Reshaping a nanobody against an RNA 2',3'-cyclic phosphodiesterase

The target, an RNA 2',3'-cyclic phosphodiesterase from the TACK group of archaea, has this sequence: MSIRCFVSFDIEDPMVRTKVEFLQKELLLTHADLRLVNPKAIHLTLLFLGDVEEPLTKEICKVLRGRELASKKIRLEGLGLFPSASRPSVVWLGITYGTEELNAAADRVASLLKPFGFAPDERGFQAHVTIARVKSGRNRERLVEKVRELSKEPIGEVTTSPARLKKSILTPKGPVYETLCEAEQ

The starting binder is a 124-residue nanobody, numbered sequentially along its chain: QVQLQESGGGLVQTGGSLRLSCKASGRSFSYYTMAWSRQAPGKQREFVASIEWDDGSTYYSGSVKGRFTVSRDNAKETVYLQMNDLKPEDSAVYYCAATFGSPFAPHDGLYAYWGRGTQVTVSS

In silico complex, binder last:
């Protein structure tokens, strides 16, 4: 049985979650076709693993360790779009403090999981927190303008969880996440 | 890894023109939004212009719209900033930056790669 997995730092701060809710409400006013990320499930992905055989997840959990994978103090600031404003599919929050440590964590995870056949995205690691997924081109221009307007909003500083292996379960109402393990220091 | 190198800066009189270039090397240039930012002495870095990787859409700050034009040549892995009708307040170090996605703000952490910058000085 394969399960959809990724490694992430989770963001559990209630004040940041409340700010995400505000931003998401503003995005909805554009009437763009959006699937919002549950604010209680926001996270910073270090490495997406795709479909993983369930027994292998236990082996992955055994190797997730190191100081680089401990909780991070980060500053969330800015909004943007992936892959581009002309074809947006993801609305994300940026990180403006703590990026060197996040890059080191991503490198550590990639190194630890390379023997299992997992590789980082060819475009490289870019720390971000997804808050909405764009489902169609409906009202794309209004969405882009709102994202530009909101890119100046302060969001906050937060201490993340340690790195975690996460399982993603797709449901009719969107993905649900489960923590399989947390990295040891 | 993407490495960026700006060129074309210099001294120009008010009302004049300059063309900046930013040569990219390394990973595929065609996957990145390219942007120009600038920083004058004692001021915060500000967004100038950007050009999208997929359809070439451009965005400008209000202070340069109508005077500056950003363009890109993917075959040469180069982005350009044509600066016309230059004013003393345009004097700054101009930076080229690259990122996946569209951040619209000049914060260092929002761009994966930055050049070293090129000085533009506009005299009265």
């Amino acid at each position: 049985m394969s399960i959809r997995c990724f490694v992430s730092f989770d963001i559990e701060d209630p004040m940041v979650r409340t700010k995400v809710e505000f931003l998401q409400k503003e995005l909805l006013l554009t009437h763009a076709d959006l699937r919002l990320v549950n604010p209680k499930a926001i996270h910073l992905t270090l490495l997406f693993l795709g479909d993983v055989e369930e027994p292998l997840t236990k082996e992955i959990c055994k190797v997730l360790r190191g100081r680089e994978l401990a909780s991070k103090k980060i500053r969330l600031e800015g909004l943007g779009l992936f892959p581009s404003a002309s074809r947006p599919s993801v609305v994300w929050l940026g990180i403006t403090y703590g990026t060197e440590e996040l890059n080191a964590a991503a490198d550590r995870v990639a190194s630890l999981l390379k023997p299992f056949g997992f590789a980082p995205d060819e475009r490289g690691f870019q720390a971000h927190v997804t808050i909405a997924r764009v489902k169609s081109g409906r009202n794309r221009e209004r969405l882009v303008e709102k994202v530009r307007e909101l890119s100046k909003e302060p969001i906050g500083e937060v201490t993340t969880s340690p790195a975690r292996l996460k399982k993603s379960i797709l449901t009719p109402k969107g993905p649900v996440y489960e923590t399989l393990c947390e990295a040891e220091q | 890894q993407v490495q960026l190198q700006e060129s074309g800066g210099g001294l120009v009189q008010t009302g004049g023109s300059l063309r900046l270039s930013c040569k990219a090397s390394g990973r595929s240039f065609s996957y990145y939004t390219m942007a120009w930012s600038r920083q004058a002495p004692g001021k915060q870095r500000e967004f100038v212009a950007s050009i999208e990787w997929d359809d070439g859409s451009t965005y400008y700050s209000g202070s340069v719209k109508g005077r500056f034009t950003v363009s890109r040549d993917n075959a040469k892995e180069t982005v350009y900033l044509q600066m016309n009708d230059l004013k003393p307040e345009d004097s700054a170090v101009y930076y080229c930056a690259a990122t996946f996605g569209s951040p619209f703000a000049p914060h260092d952490g929002l761009y994966a790669y930055w050049g070293r910058g090129t000085q533009v000085t506009v005299s009265s």

The site spans the target's strands around Leu81 and Trp92, the loops around Pro83 and Arg123, and a helix carrying Val147 and Arg148. The nanobody reaches it with all three CDR loops. Every structure and every change in binding here is computed, and none is measured. Each step is compared with the baseline, the best design up to that point.

We begin with P103F, in CDR3, and predicted binding is reduced. The binder's Pro103 rests against the target's Trp92, while the phenylalanine variant has no reliable pose. Proline restricts a loop's shape, so that support may be missed in this setting.

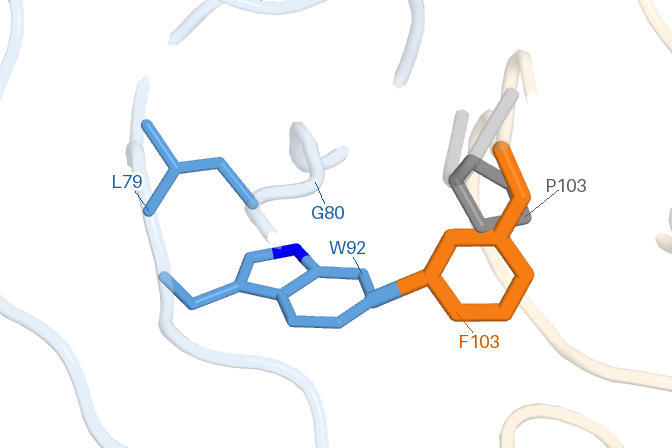
P103F is shown near the target's Leu79, Gly80 and Trp92, with the old side chain gray, the new one orange and target residues blue. Throughout, dashed lines are the polar contacts of just the one model drawn; the text goes by what most predictions agree on, which may be fewer bonds.

Next door, S102G also reduces predicted binding. The binder's Ser102 makes a backbone-to-backbone hydrogen bond with the target's Leu81, and its hydroxyl reaches the backbone of Ala85. Glycine removes the hydroxyl and adds flexibility, either of which could explain why the complex can no longer be placed with confidence.

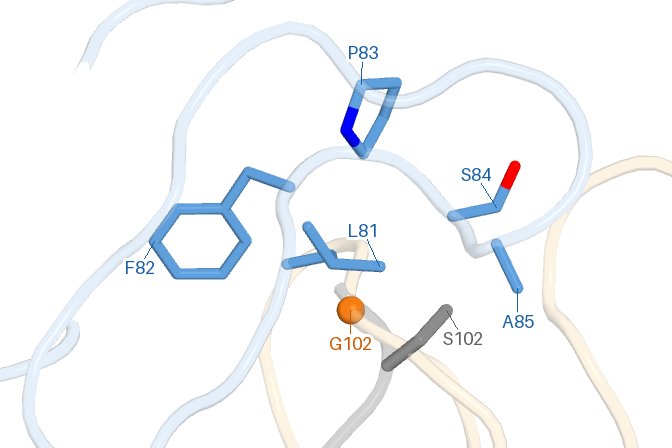
S102G is shown beside the target's Leu81 through Ala85.

With P103H, predicted binding is again reduced. A polar ring replaces the proline that lay on the target's Trp92, and the pose becomes uncertain. As with phenylalanine, the loop in its present form may have trouble accommodating a larger, less constrained residue.

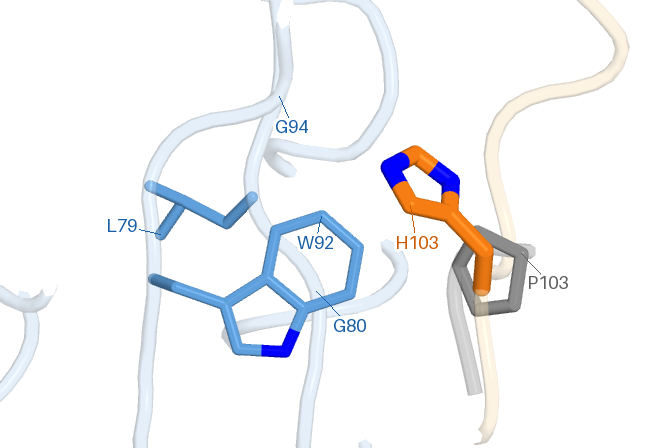
P103H is shown with the target's Leu79, Gly80, Trp92 and Gly94.

The next step pairs D54S with F100R, and predicted binding improves. In CDR2, Ser54 gives up the aspartate's hydrogen bonds to the target's Ser84 and Ser86 and its salt bridge to Arg87. In CDR3, Arg100 keeps the backbone hydrogen bond to the target's Gln126 and the packing on Arg123, but leaves Phe82 and Pro83 and brings two positive charges together. These contacts do not explain the gain, and neither swap can be credited alone. Both enter the baseline.

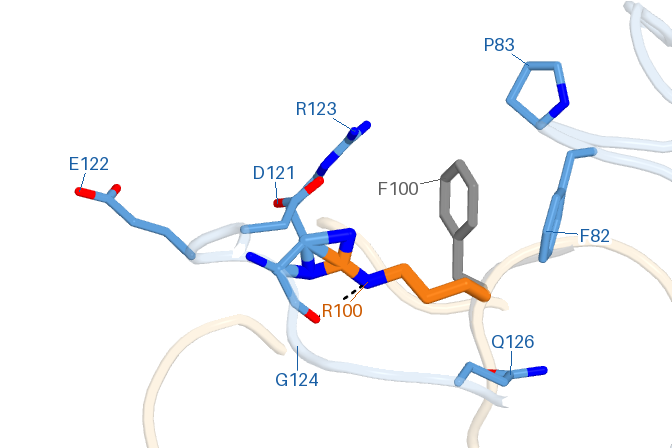
F100R is shown among the target's Phe82, Pro83, Arg123 and Gln126.

F104E reduces predicted binding. The binder's Phe104 lies on the target's helix, against Val144, Val147 and Arg148. Glutamate might in principle pair with that arginine, but no dependable pose emerges. Placing a charge against the valines is probably too costly.

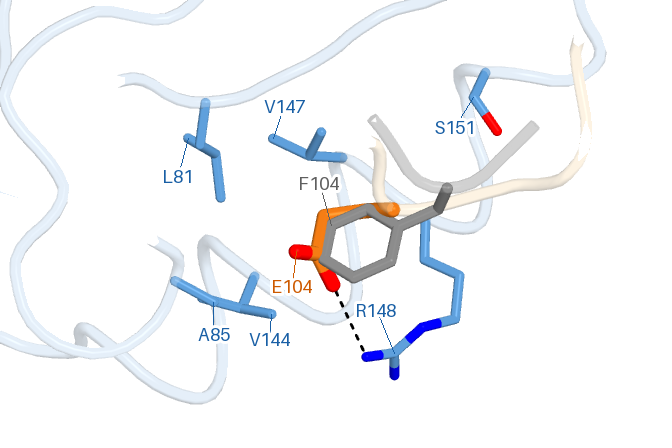
F104E is shown facing the target's Val144, Val147 and Arg148.

Now G101W, P103I and L110H come together, and predicted binding is reduced. In the baseline, Gly101 skims the target's Leu81 through Pro83, Pro103 touches Trp92, and Leu110 covers Trp92 and Gly94. The variant's pose is unresolved. Crowding, an altered loop shape and lost hydrophobic contact are all possible causes.

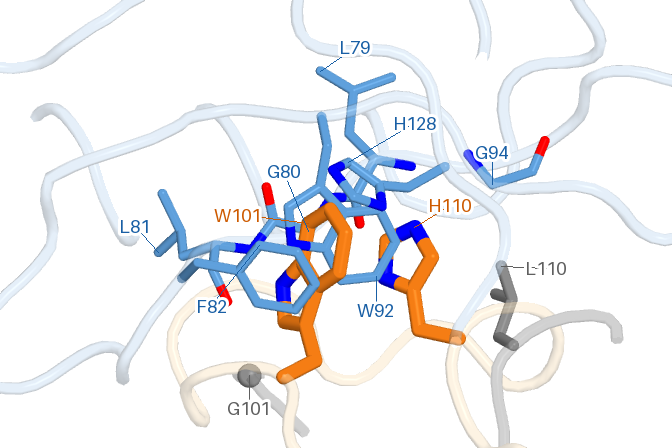
G101W and L110H are laid onto the earlier design's pose, near the target's Leu81, Phe82, Trp92 and Gly94.

G109A improves predicted binding by a large margin. The binder's Gly109 only grazes the target's Ile95, Thr96 and Thr99, whereas alanine packs on Thr96. Farther away, the binder's Arg27 gains a hydrogen bond to the backbone of Arg123, and its Tyr31 settles on Pro83 and Arg87. The added methyl may both fill a small gap and steady CDR3, helping the whole nanobody seat itself. Ala109 joins the baseline.

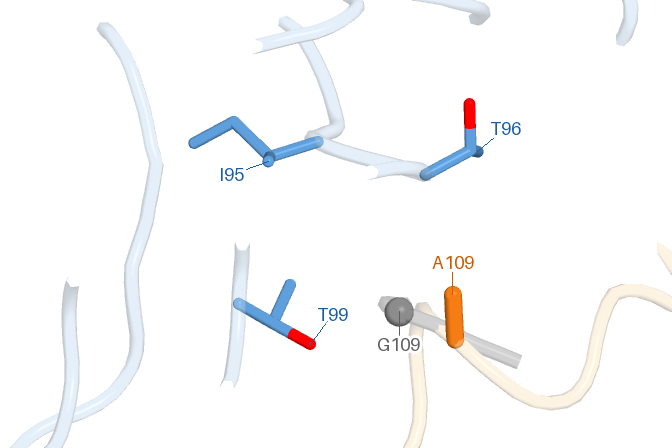
G109A is shown beside the target's Ile95, Thr96 and Thr99.

Combining F104L with Y113L sharply reduces predicted binding. Leu104 keeps the phenylalanine's packing on the target's Leu81, Val147 and Arg148 and adds a backbone hydrogen bond to Leu79, but loses Ala85. Leu113 drops the tyrosine's faint contact with Arg123 and Gly124. The binder's Trp53 gains a hold on Pro83 and Ser84, while the CDR1 contacts just acquired disappear. A smaller side chain at 104 may seat the nanobody differently, though either swap could be responsible.

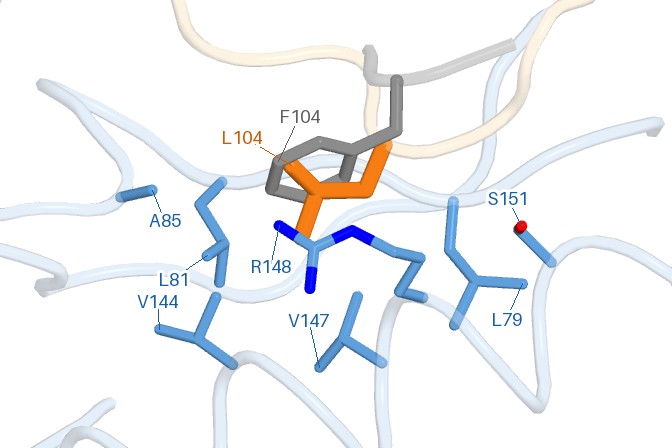
F104L is shown with the target's Leu79, Leu81, Ala85, Val147 and Arg148.

After S54K, predicted binding is essentially unchanged. The binder's Ser54 hardly reaches the target's Ser84 and Ser86, and lysine puts a positive charge near Arg87 with no evident penalty. A flexible side chain at the rim can probably turn toward solvent. The baseline keeps serine.

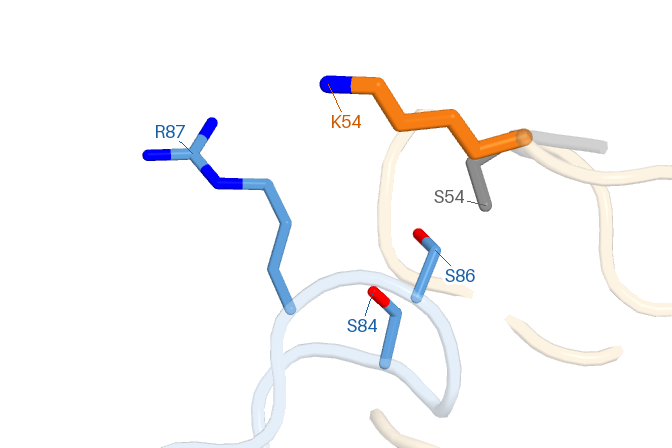
S54K is shown near the target's Ser84, Ser86 and Arg87.

Back in CDR3, H107Y improves predicted binding. In the baseline, His107 simply packs on the target's Thr96. Tyrosine retains that contact, adds packing on Glu77 and Lys152, and hydrogen bonds to Glu77 and the backbone of Lys152. The binder's Leu110 slips off Thr96, but a longer aromatic side chain with a polar tip seems well suited to this charged edge. Tyr107 is carried forward.

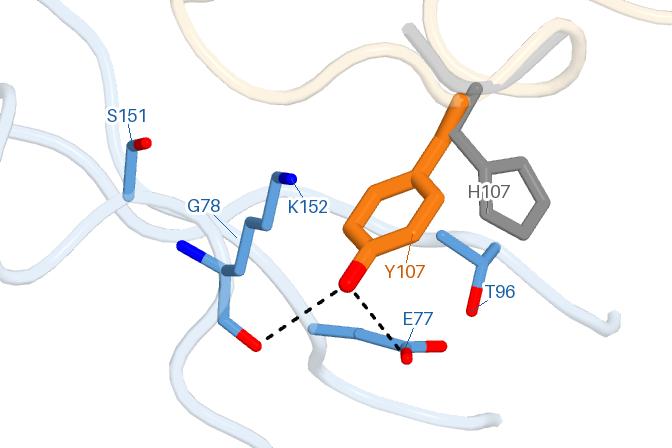
H107Y is shown among the target's Glu77, Thr96 and Lys152.

The following step combines P103F, D108N and L110F, and predicted binding is improved. Phe103 packs on the target's Trp92 as proline did, and position 108 has no stable contact before or after. Phe110 spreads across Trp92, Gly94 and Ile95, where leucine reached only Gly94. The binder's Tyr59 also gains a hydrogen bond to Lys152, and its Ser102 packs on Ser84 and Ala85, while its Phe104 leaves Leu81 and Ala85.

All three swaps enter the baseline. A flat ring plausibly suits the strand surface at Gly94, where no side chain stands in the way, but this step cannot apportion the credit. Notice that P103F reduced predicted binding when tried alone on the starting design, so its effect may depend on its neighbours.

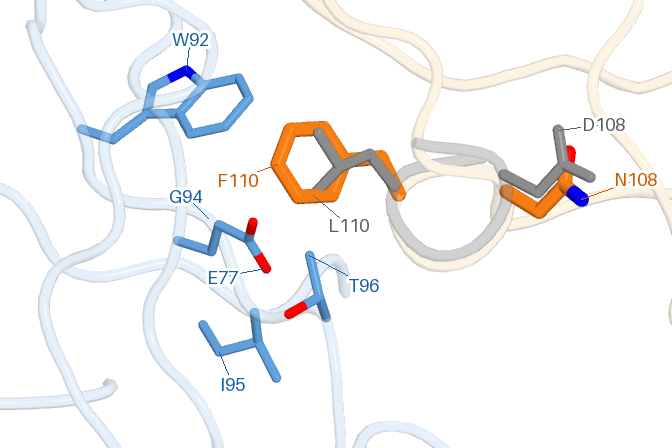
L110F and D108N are shown near the target's Trp92, Gly94, Ile95 and Thr96.

Predicted binding is greatly reduced by Y31N with G101P. The binder's Tyr31 lies across the target's Pro83, Ser84 and Arg87 and hydrogen bonds to that arginine. In the variant the pose shifts, with Asn31 on Arg123 instead and Pro101 against Pro83. The binder's Arg27 loses its hold on Glu122 and Arg123. Removing the broad ring or constraining the glycine's backbone could each have displaced the nanobody.

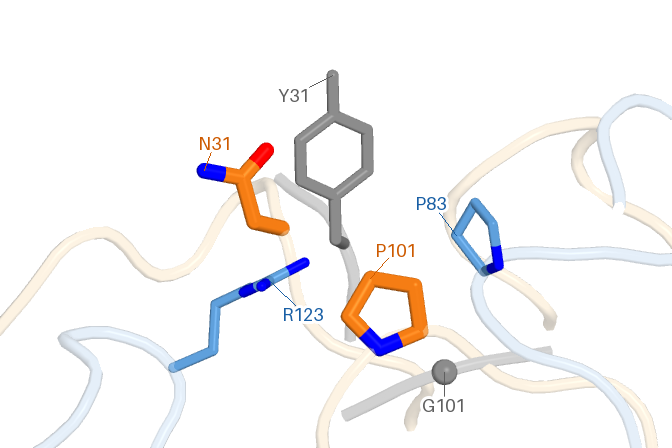
Y31N and G101P are shown near the target's Pro83 and Arg123, with the old binder laid onto the new pose.

E52Q, S102F and F110L together bring a large reduction in predicted binding. Gln52 gains a hydrogen bond to the backbone of the target's Pro83, where glutamate only brushed Ala85. Phe102 preserves serine's backbone pairing with Leu81 and its packing, but cannot make the side-chain hydrogen bond to Ala85. Leu110 retreats from Trp92 and Ile95 to Gly94 alone. The losses at 102 and 110 are both plausible causes.

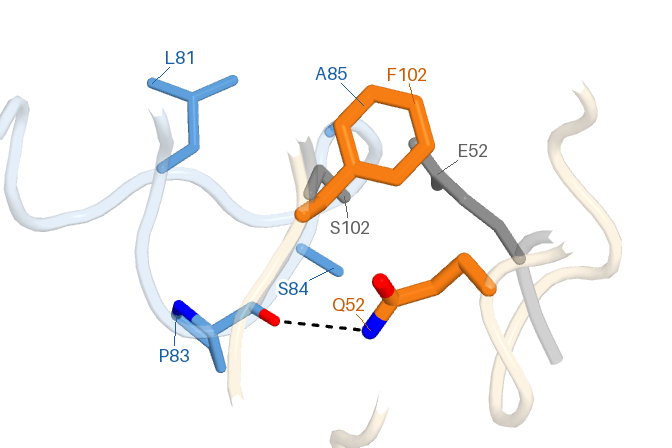
S102F and E52Q are shown beside the target's Leu81, Pro83, Ser84 and Ala85.

On its own, F110S reduces predicted binding steeply. Serine touches the target's Gly94, Ile95 and Thr96 and hydrogen bonds to the backbone of Ile95, but loses Trp92. The binder's Phe103 picks up contacts with Gly78, Leu79 and Gly94, while its Tyr31, Tyr59 and Phe104 each lose some hold. This isolates the value of Phe110: a new hydrogen bond apparently cannot replace the ring's coverage.

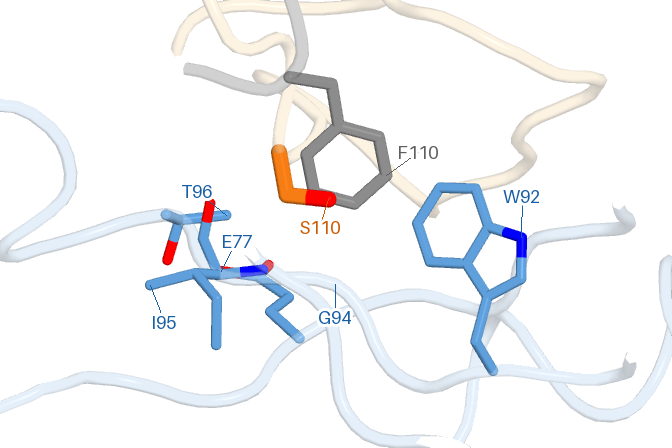
F110S is shown over the target's Trp92, Gly94, Ile95 and Thr96.

When Y32D accompanies A109H, predicted binding is much reduced. The binder's Tyr32 has only a glancing contact with the target's Arg123, and Ala109 sits against Thr96. The variant has no trustworthy pose. Histidine may be too large for a space that suits a methyl, although the new charge in CDR1 could also contribute.

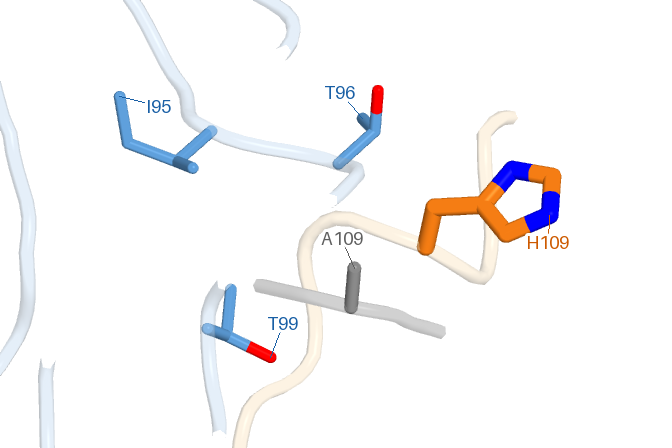
A109H is shown beside the target's Ile95, Thr96 and Thr99.

For F110Q with Y113H, predicted binding is reduced. Gln110 still reaches the target's Trp92 and hydrogen bonds to the backbone of Ile95, but lacks the ring's packing on Gly94 and Ile95. His113 loses the tyrosine's light touch on Arg123 and Gly124. Keeping Trp92 may be why the loss is smaller than with serine at 110, though the second swap clouds that comparison.

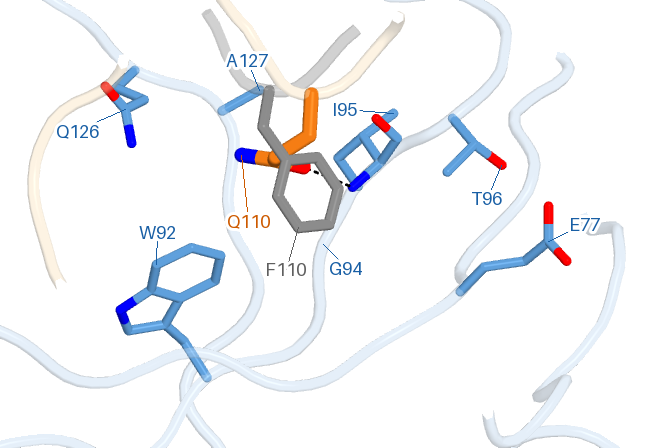
F110Q is shown with the target's Trp92, Gly94, Ile95 and Thr96.

G101F, S102K and A109L together reduce predicted binding heavily. Phe101 packs on the target's Phe82, Trp92, Gln126 and His128, reaching far beyond the glycine. But the pose shifts, Lys102 loses serine's hydrogen bonds to Leu81 and Ala85, and Leu109 no longer holds Thr96. The added bulk seems to win local contacts at the expense of the loop's overall fit.

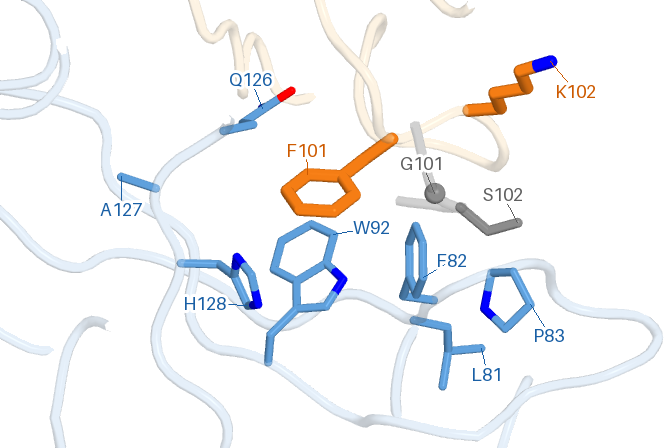
G101F and S102K are shown near the target's Leu81, Phe82, Trp92, Gln126 and His128.

The best design overall is therefore the baseline carrying D54S, F100R, P103F, H107Y, D108N, G109A and L110F. Its predicted binding is greatly improved over the start, and its interface is modelled with confidence. Its sequence is: QVQLQESGGGLVQTGGSLRLSCKASGRSFSYYTMAWSRQAPGKQREFVASIEWSDGSTYYSGSVKGRFTVSRDNAKETVYLQMNDLKPEDSAVYYCAATRGSFFAPYNAFYAYWGRGTQVTVSS

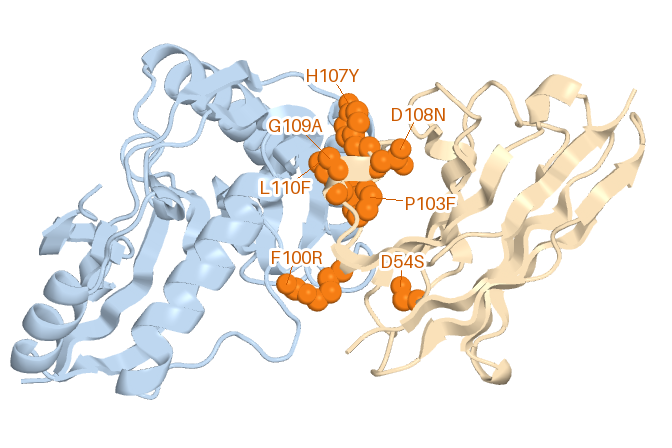
The final complex is shown with the target pale blue, the binder pale orange and the side chains that differ from the start as orange spheres.

So what does this target want from a binder? The predictions favor an interface carried by CDR3, with aromatic side chains in particular places: Phe110 over the target's Trp92, Gly94 and Ile95, Phe104 on the helix at Val144, Val147 and Arg148, and Tyr107 between Glu77 and Lys152. Phe103 also meets Trp92, but is supported only in combination with other swaps.

Between those rings, the predictions favor small residues: alanine at 109 against the target's Thr96, serine at 102 bonding to the backbone of Leu81 and Ala85, and, on the evidence of combined swaps only, glycine at 101. Around this core, the binder's Tyr31 covers Pro83 and Arg87, its Arg27 holds the backbone of Glu122 and Arg123, and its Thr99 and Arg100 engage Gln126. Position 54 accepts serine or lysine about equally.

The predictions argue against a negative charge at 104, a small or polar replacement at 110, and the loss of serine at 102. Bulk at 101 or 109 also appears only in designs with reduced predicted binding. Throughout, a new contact is worth judging by what happens to the rest of the interface.